# Substitutions in a minibinder against a bacterial NUDIX protein

The target is a bacterial NUDIX domain-containing protein.

Target sequence: MTRNWHEFTRPLVICLFSNNGRILAAKGTDSIKQNEFYRPLGGMIEFGERSSDALKREILEEINQEITNLKYITTVENIFTYEGKAGHEIVMVYDAEFTNKSLYDKEDIDVTEGDIWCKAYWLSINECKSGKIILYPEGILDHF

Starting binder sequence: SKAILALFSYGIALMKEAYDLIIEGKLTQEDYEAYAKALDEIEKIIEASGEKTYHKVFKKKKGRILERGKRALAQ

Predicted starting complex, target first:
Amino acid sequence: MTRNWHEFTRPLVICLFSNNGRILAAKGTDSIKQNEFYRPLGGMIEFGERSSDALKREILEEINQEITNLKYITTVENIFTYEGKAGHEIVMVYDAEFTNKSLYDKEDIDVTEGDIWCKAYWLSINECKSGKIILYPEGILDHF
Amino acid sequence: SKAILALFSYGIALMKEAYDLIIEGKLTQEDYEAYAKALDEIEKIIEASGEKTYHKVFKKKKGRILERGKRALAQ
């Protein structure tokens, strides 16, 4: 698929990996808003792919890990502006667990998004709720 | 399986090393060829295991890092 993310409504899946009041999220930046923000791990659901399979594939692709005990939580609409362009996502939200339990003790986890290497962090859910840490999409923390 | 995840993870670590060399401007042609050879060997083992998702993902990531390395060497 060669369409740009701002050219269509994107079907996404994400996972709310949580532990001891913290949630795992990857860091991003928006040069127009001049802010840093975070998003849970996940990605696009491919044509013909079930969202649970998409989640497993995306977690393997992004952080080379396996997950288990997947549970569907909800679906949220995410209508936003990023880098000055409008975006629209339909986001299926899951809970799940890492089979490798050592990940819950790490300060950060290396993430690959496309051909870019970045970091994910275990963020305080309370700080995300208060707005001290910007976490997208909005509404996903209502389930904590 | 644990064995295939471990091999996959080792291959990802090699890609990260190559990436770091690319970003630092230190990747040599010799390094590139060594990474390409090692990653090709790992892919063959993953493919032979029958783990289709592992193979699909590994092949995609391998292609991306090797293309990036090729572009870096051309500059």

All structures and binding changes described here are computational predictions rather than experimental observations.

## 1. Variant K16R

For the K16R variant, the predicted binding affinity holds steady. In the starting design, Lys16 in the binder's first helix lies against target Trp117. Arginine keeps that contact and adds a salt bridge to target Asp110.

Elsewhere, binder Ile12 loses contact with target Asn64, and binder Arg64 loses its salt bridge to target Glu61. The gain and the losses may cancel. The starting design remains the best design so far.

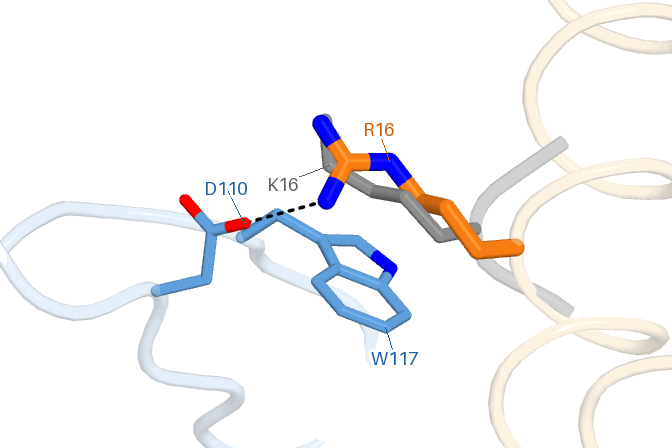
K16R beside target Asp110 and Trp117, with the old side chain in gray, the new one in orange and target residues in blue. In every panel, a dashed line is a polar contact in that particular model; the text follows the consensus of the predictions, so the two can differ.

## 2. Variant S9N/Y54F

The predicted affinity of S9N/Y54F is compromised. Binder Ser9, in the first helix, hydrogen-bonds to target Asn64, whereas asparagine bonds to that residue's backbone. Binder Tyr54, in the third helix, rests on target Leu60 and hydrogen-bonds to target Glu66. Phenylalanine touches both but lacks the hydroxyl needed for the bond.

Binder Lys16, Lys61 and Arg64 also lose interactions with target Trp117, Thr112 and Glu61, respectively. Neither substitution can be blamed separately, and neither is kept.

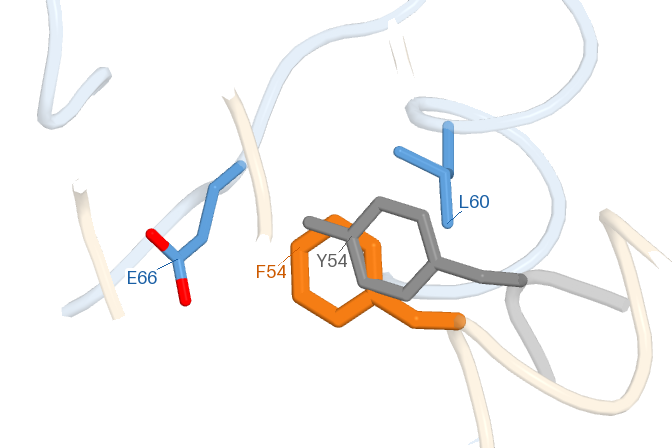
Y54F with target Leu60 and Glu66.

## 3. Variant K61M

If the binder takes on K61M, its engagement with the target is expected to be enhanced. Lys61, in the binder's third helix, hydrogen-bonds to target Thr112 and the backbone of target Glu61. Methionine trades these bonds for packing against the same residues. Binder Tyr19 also gains contact with target Ile116, while binder Ile12 eases away from target Asn64.

A flexible, uncharged chain may fit here without the cost of stripping water from lysine's charge. K61M is carried forward.

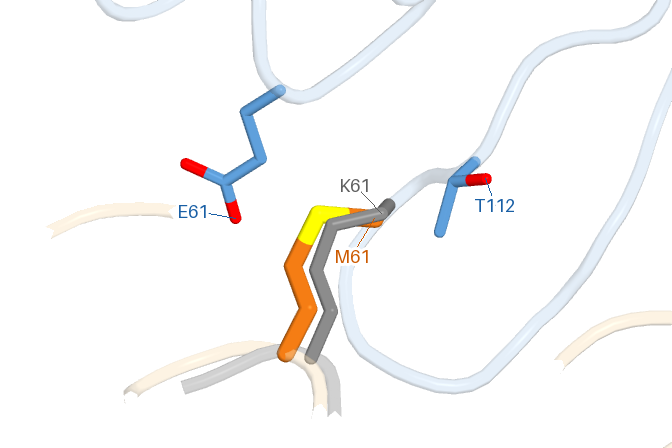
K61M with target Glu61 and Thr112.

## 4. Variant I12P/T53K

Computationally, the binder carrying I12P/T53K binds far less favorably than the best design so far. Binder Ile12, in the first helix, only grazes target Asn64 and Trp117, and binder Thr53, in the third, just brushes target Leu60.

The variant cannot be placed reliably on the target, so its contacts are unknown. Proline lacks the backbone amide hydrogen that a helix relies on and may disrupt the first helix, although a contribution from T53K cannot be excluded. Both substitutions are dropped.

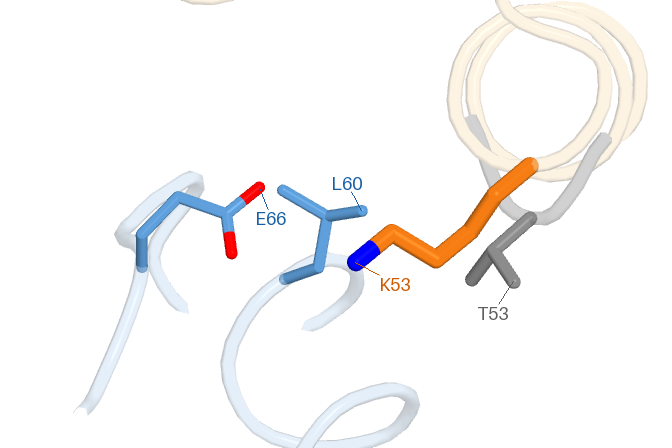
T53K with target Leu60 and Glu66.

## 5. Variant K16V

For the K16V variant, the predicted affinity declines sharply. Binder Lys16 lies against target Trp117, but with valine there is no dependable model of the complex to inspect.

Valine is short, uncharged and branched close to the backbone, a shape that helices disfavor. Since arginine is tolerated, the position plausibly needs a long, flexible, positive side chain. Lys16 stays.

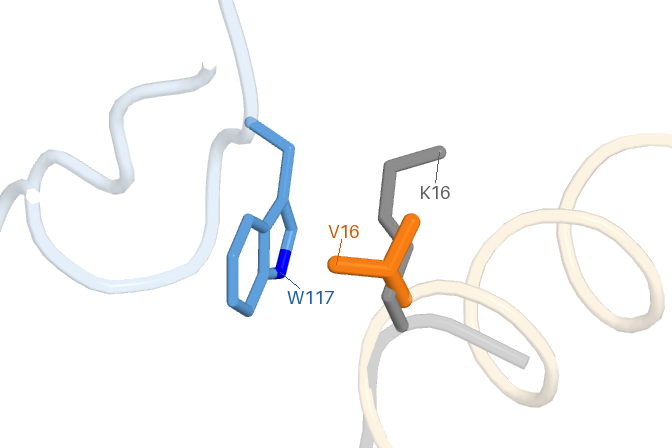
K16V with target Trp117.

## 6. Variant K16Y/R68H

The modelled affinity of K16Y/R68H is severely compromised. Besides replacing the lysine that meets target Trp117, this variant removes Arg68 from the binder's third helix. That arginine lies against target Asp115, forms a salt bridge with it and hydrogen-bonds to its backbone.

No trustworthy bound arrangement emerges. Both substitutions exchange a flexible, positive chain for a largely uncharged ring, and either could be responsible. Neither is retained.

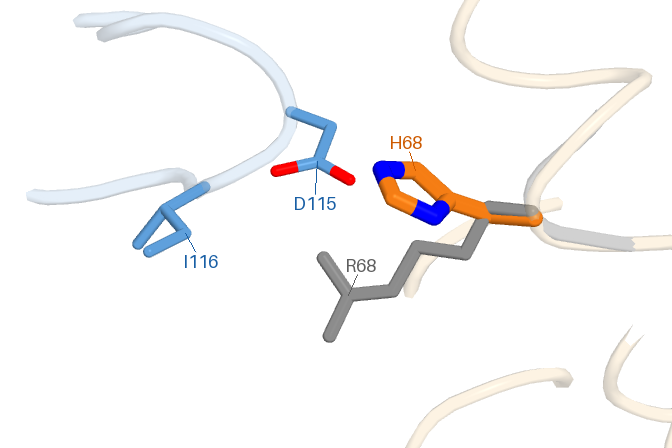
R68H with target Asp115 and Ile116, the variant overlaid on the earlier design's pose.

## 7. Variant M15L/R68V

If the binder takes on M15L/R68V, its engagement is predicted to be greatly impaired. Met15, in the binder's first helix, rests against target Trp117, whereas leucine makes no lasting contact. Binder Val68 still touches target Asp115 but cannot supply arginine's salt bridge or hydrogen bond.

A new contact between binder Ile65 and target Asp115 apparently does not compensate. The loss could arise at either substituted position, and the pair is discarded.

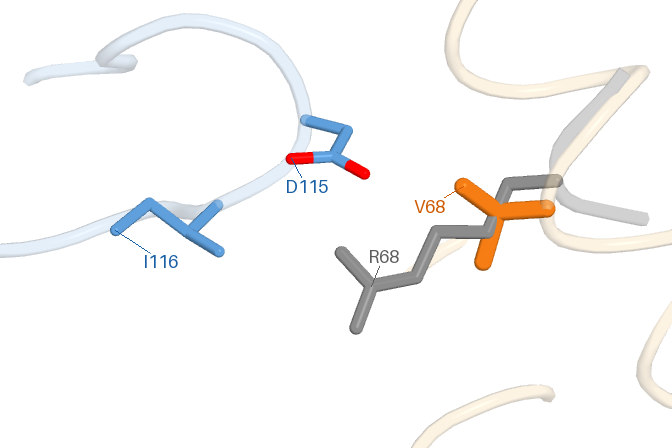
R68V with target Asp115 and Ile116.

## 8. Variant Y19I/M61K

In the computation, Y19I/M61K binds much less favorably than the best design so far. Tyr19, in the binder's first helix, spans target Ile116 and Trp117, while isoleucine reaches only Trp117. Restoring binder Lys61 recovers the hydrogen bond to the backbone of target Glu61 but gives up packing on target Thr112.

Binder Arg64 loses its salt bridge to target Glu61, and binder Arg68 its bond to the backbone of target Asp115, although binder Lys60 no longer sits near the like charge of target Arg57. Undoing K61M probably explains part of the decline, and the smaller residue at position 19 may add to it. Neither substitution is kept.

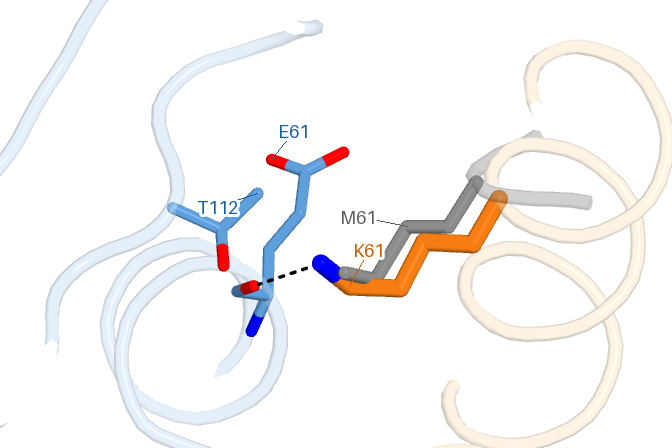
M61K with target Glu61 and Thr112.

## 9. Variant L5R

For the L5R variant, the predicted affinity improves. Leu5, early in the binder's first helix, simply touches target Glu66. Arginine preserves that contact and hydrogen-bonds to both the side chain and the backbone of target Asn64. Binder Lys56 also gains packing against target Arg57.

This target loop is polar and acidic, so a long, positive hydrogen-bond donor probably suits it better than a hydrocarbon does. L5R joins K61M in the best design so far.

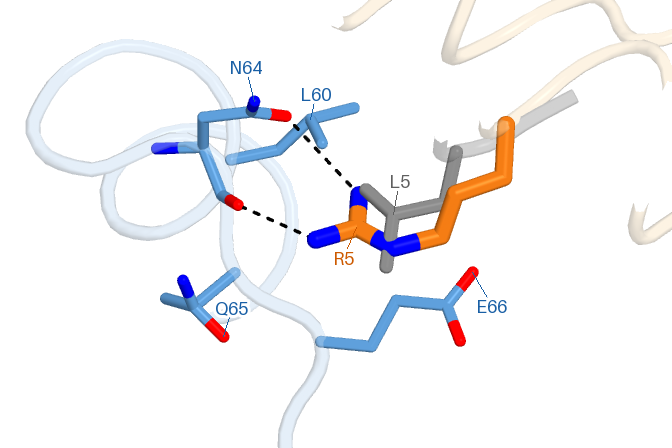
L5R with target Leu60, Asn64, Gln65 and Glu66.

## 10. Variant F8Y/A74S

The computed affinity of F8Y/A74S is essentially unaltered. Binder Phe8, in the first helix, sits against target Leu60 and Asn64. Tyrosine does the same and adds a hydrogen bond to the Leu60 backbone. Binder position 74, late in the third helix, has no persistent target contact as alanine or serine.

Binder Lys60 loses its packing on target Glu61. The new hydrogen bond may do little more than replace the hydroxyl's bonds to water. The pair is not adopted.

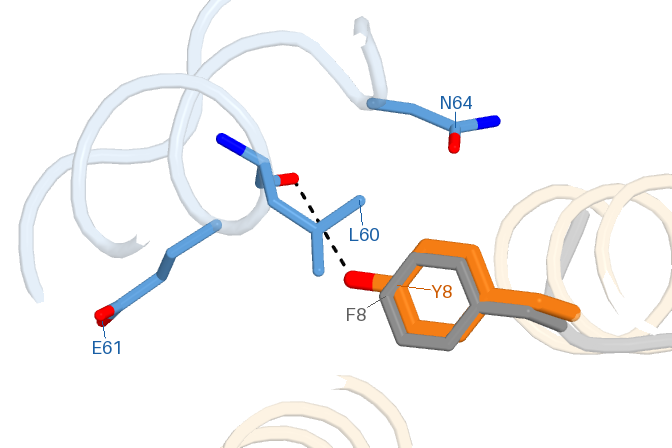
F8Y with target Leu60, Glu61 and Asn64.

## 11. Variant V57E/M61L

With V57E/M61L, engagement with the target is expected to be strongly impaired. Val57, in the binder's third helix, nestles against target Leu60 and Glu61. Glutamate leaves Leu60, touches target Arg57 and brings its negative charge close to that of target Glu61. Binder Leu61 keeps methionine's contact with target Glu61 but misses Thr112.

Binder Arg64 gains contact with target Asp115, while binder Lys56 stops packing against target Arg57. Charge repulsion and poorer packing are both plausible causes, and this variant cannot separate them. Val57 and Met61 remain.

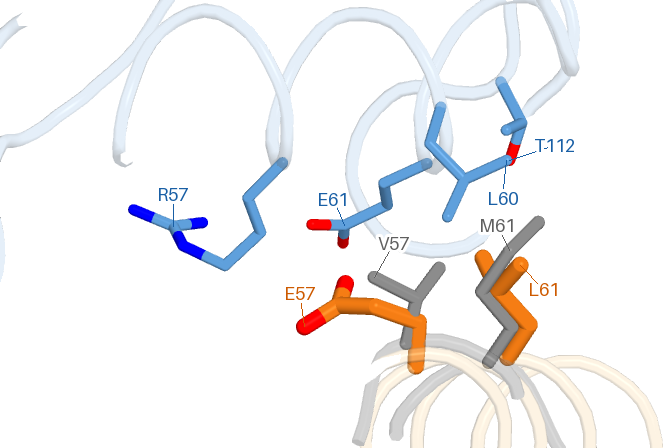
V57E/M61L with target Arg57, Leu60, Glu61 and Thr112.

## 12. Variant I23E/Y54M

Computationally, the binder carrying I23E/Y54M binds more favorably than the best design so far. Binder position 23, in the first helix, makes no consistent target contact before or after. Binder Met54 gives up tyrosine's hydrogen bond to target Glu66 and only skims target Leu60.

Meanwhile, binder Arg5 gains a salt bridge to target Glu66, binder Arg64 gains contact with target Asp115, and binder Lys60 loses packing on target Glu61. Removing the tyrosine may free Glu66 to pair with Arg5, but an indirect effect of I23E is also possible. Both substitutions are carried forward.

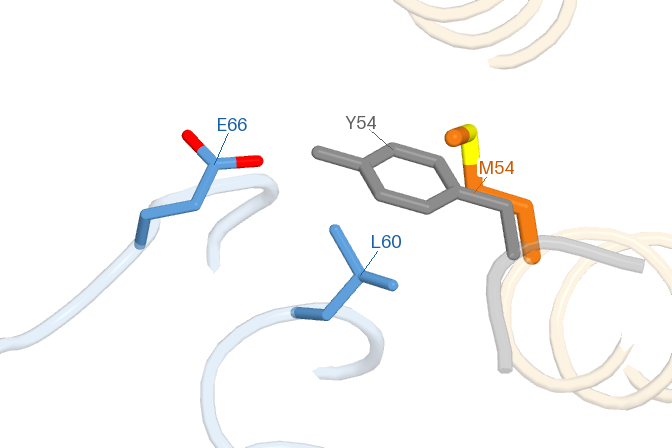
Y54M with target Leu60 and Glu66.

## 13. Variant G69A

For the G69A variant, the predicted affinity stays about the same. Position 69, in the binder's third helix, forms no stable target contact with either residue. Alanine generally favors a helix more than glycine does, but no benefit is apparent here. Gly69 is retained.

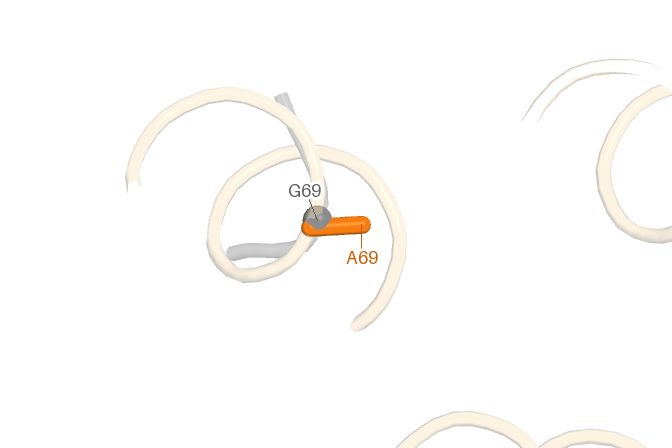
G69A, with no target residue close enough to be drawn.

## 14. Variant I12R

The predicted affinity of I12R is reduced. Binder Ile12 makes only glancing contact with target Asn64 and Trp117. Arginine presses against both, as well as target Ile63, and hydrogen-bonds to the backbones of target Glu62 and Asp110.

However, binder Met61 loses contact with target Thr112. Fitting a large, charged group here may disturb neighboring packing and cost more than the new bonds return, so additional contacts need not mean a better design. Ile12 stays.

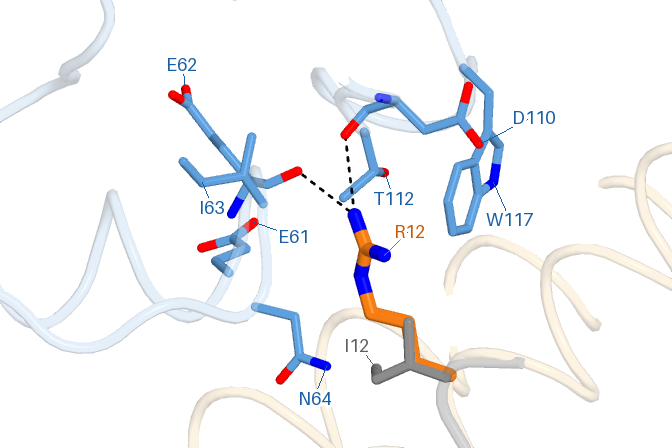
I12R with target Glu62, Ile63, Asn64, Asp110, Thr112 and Trp117.

## 15. Variant Y19R

If the binder takes on Y19R, its engagement is predicted to be badly impaired. In the best design so far, binder Tyr19 lies across target Ile116 and Trp117 and hydrogen-bonds to the Trp117 backbone. Arginine keeps only the packing on Trp117.

Binder Met61 also parts from target Thr112, and target Asp115 loses its contact with binder Arg64 and its salt bridge with binder Arg68. Binder Lys60 regains packing on target Glu61. These changes suggest that tyrosine helps seat this part of the interface. Y19R is discarded.

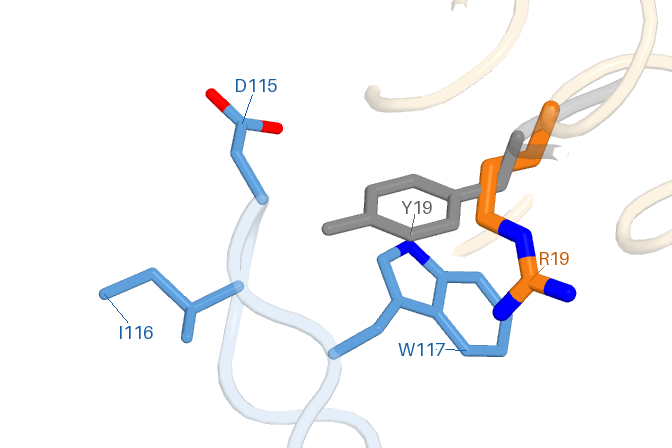
Y19R with target Asp115, Ile116 and Trp117.

## 16. Variant Y19F

As modelled, Y19F binds far less favorably than the best design so far. Phenylalanine maintains the packing on target Ile116 and Trp117 and also touches target Asp115, while binder Lys60 regains packing on target Glu61.

What disappears is the hydrogen bond to the Trp117 backbone. Because the two side chains differ only by a hydroxyl, that bond is the likeliest reason for the preference. Tyr19 is kept.

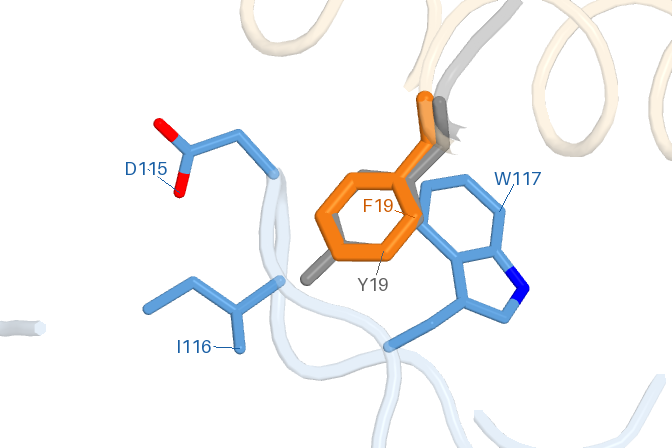
Y19F with target Asp115, Ile116 and Trp117.

## 17. Variant K16W

For the K16W variant, the predicted affinity falls steeply. Where binder Lys16 meets only target Trp117, tryptophan also touches target Asp110, Val111 and Thr112, and binder Ile65 gains contact with Trp117.

In exchange, binder Tyr19 leaves target Ile116, and target Asp115 loses both its packing with binder Arg64 and its salt bridge with binder Arg68. The bulky ring may displace these neighbors, consistent with a preference for a slender, positive chain at position 16. K16W is not retained.

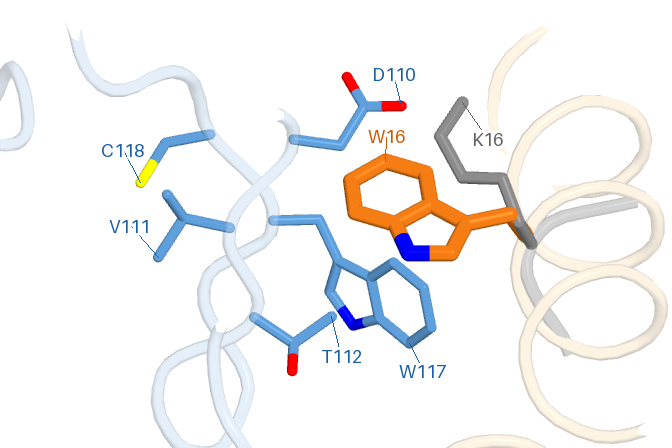
K16W with target Asp110, Val111, Thr112, Trp117 and Cys118.

## The final design and what the target favors

The best design overall carries L5R/I23E/Y54M/K61M and is predicted to bind far better than the starting design, with a confidently modelled interface.

Final binder sequence: SKAIRALFSYGIALMKEAYDLIEEGKLTQEDYEAYAKALDEIEKIIEASGEKTMHKVFKKMKGRILERGKRALAQ

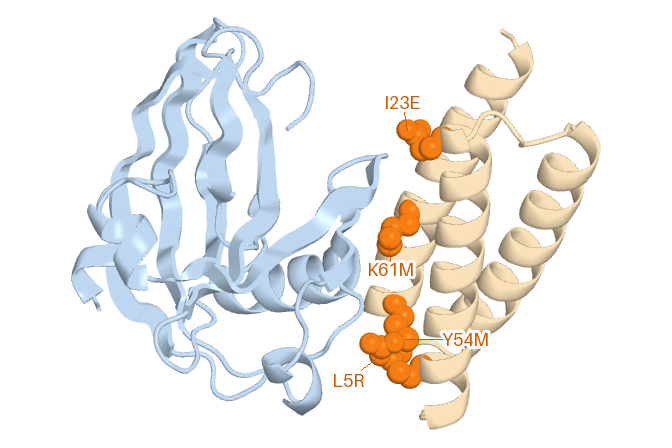
The final complex, with the target in pale blue, the binder in pale orange and the side chains that differ from the start as orange spheres.

On the binder's first helix, the predictions favor Met15, Lys16 and Tyr19 gathered around target Trp117. Position 19 appears to need both the ring and the hydroxyl of tyrosine, and position 16 a long, positive chain, either lysine or arginine. Arginine is favored at position 5, facing target Asn64 and Glu66. Nearby, binder Ser9 hydrogen-bonds to Asn64, and phenylalanine or tyrosine at position 8 covers target Leu60.

On the third helix, the favored design combines nonpolar packing with positive charge. Binder Val57 and Met61 cover the patch formed by target Leu60, Glu61 and Thr112. Around them, binder Lys56 pairs with target Glu46, binder Lys60 and Arg64 with target Glu61, and binder Arg68 and Arg71 with target Asp115. Binder Glu23 and Met54 are supported only as a pair.

The predictions argue against valine or tryptophan at binder position 16, arginine or phenylalanine at 19, and arginine at 12. With less certainty, because the evidence comes from paired substitutions, they also discourage proline within the first helix, a negative charge at position 57, and removal of the arginine at position 68.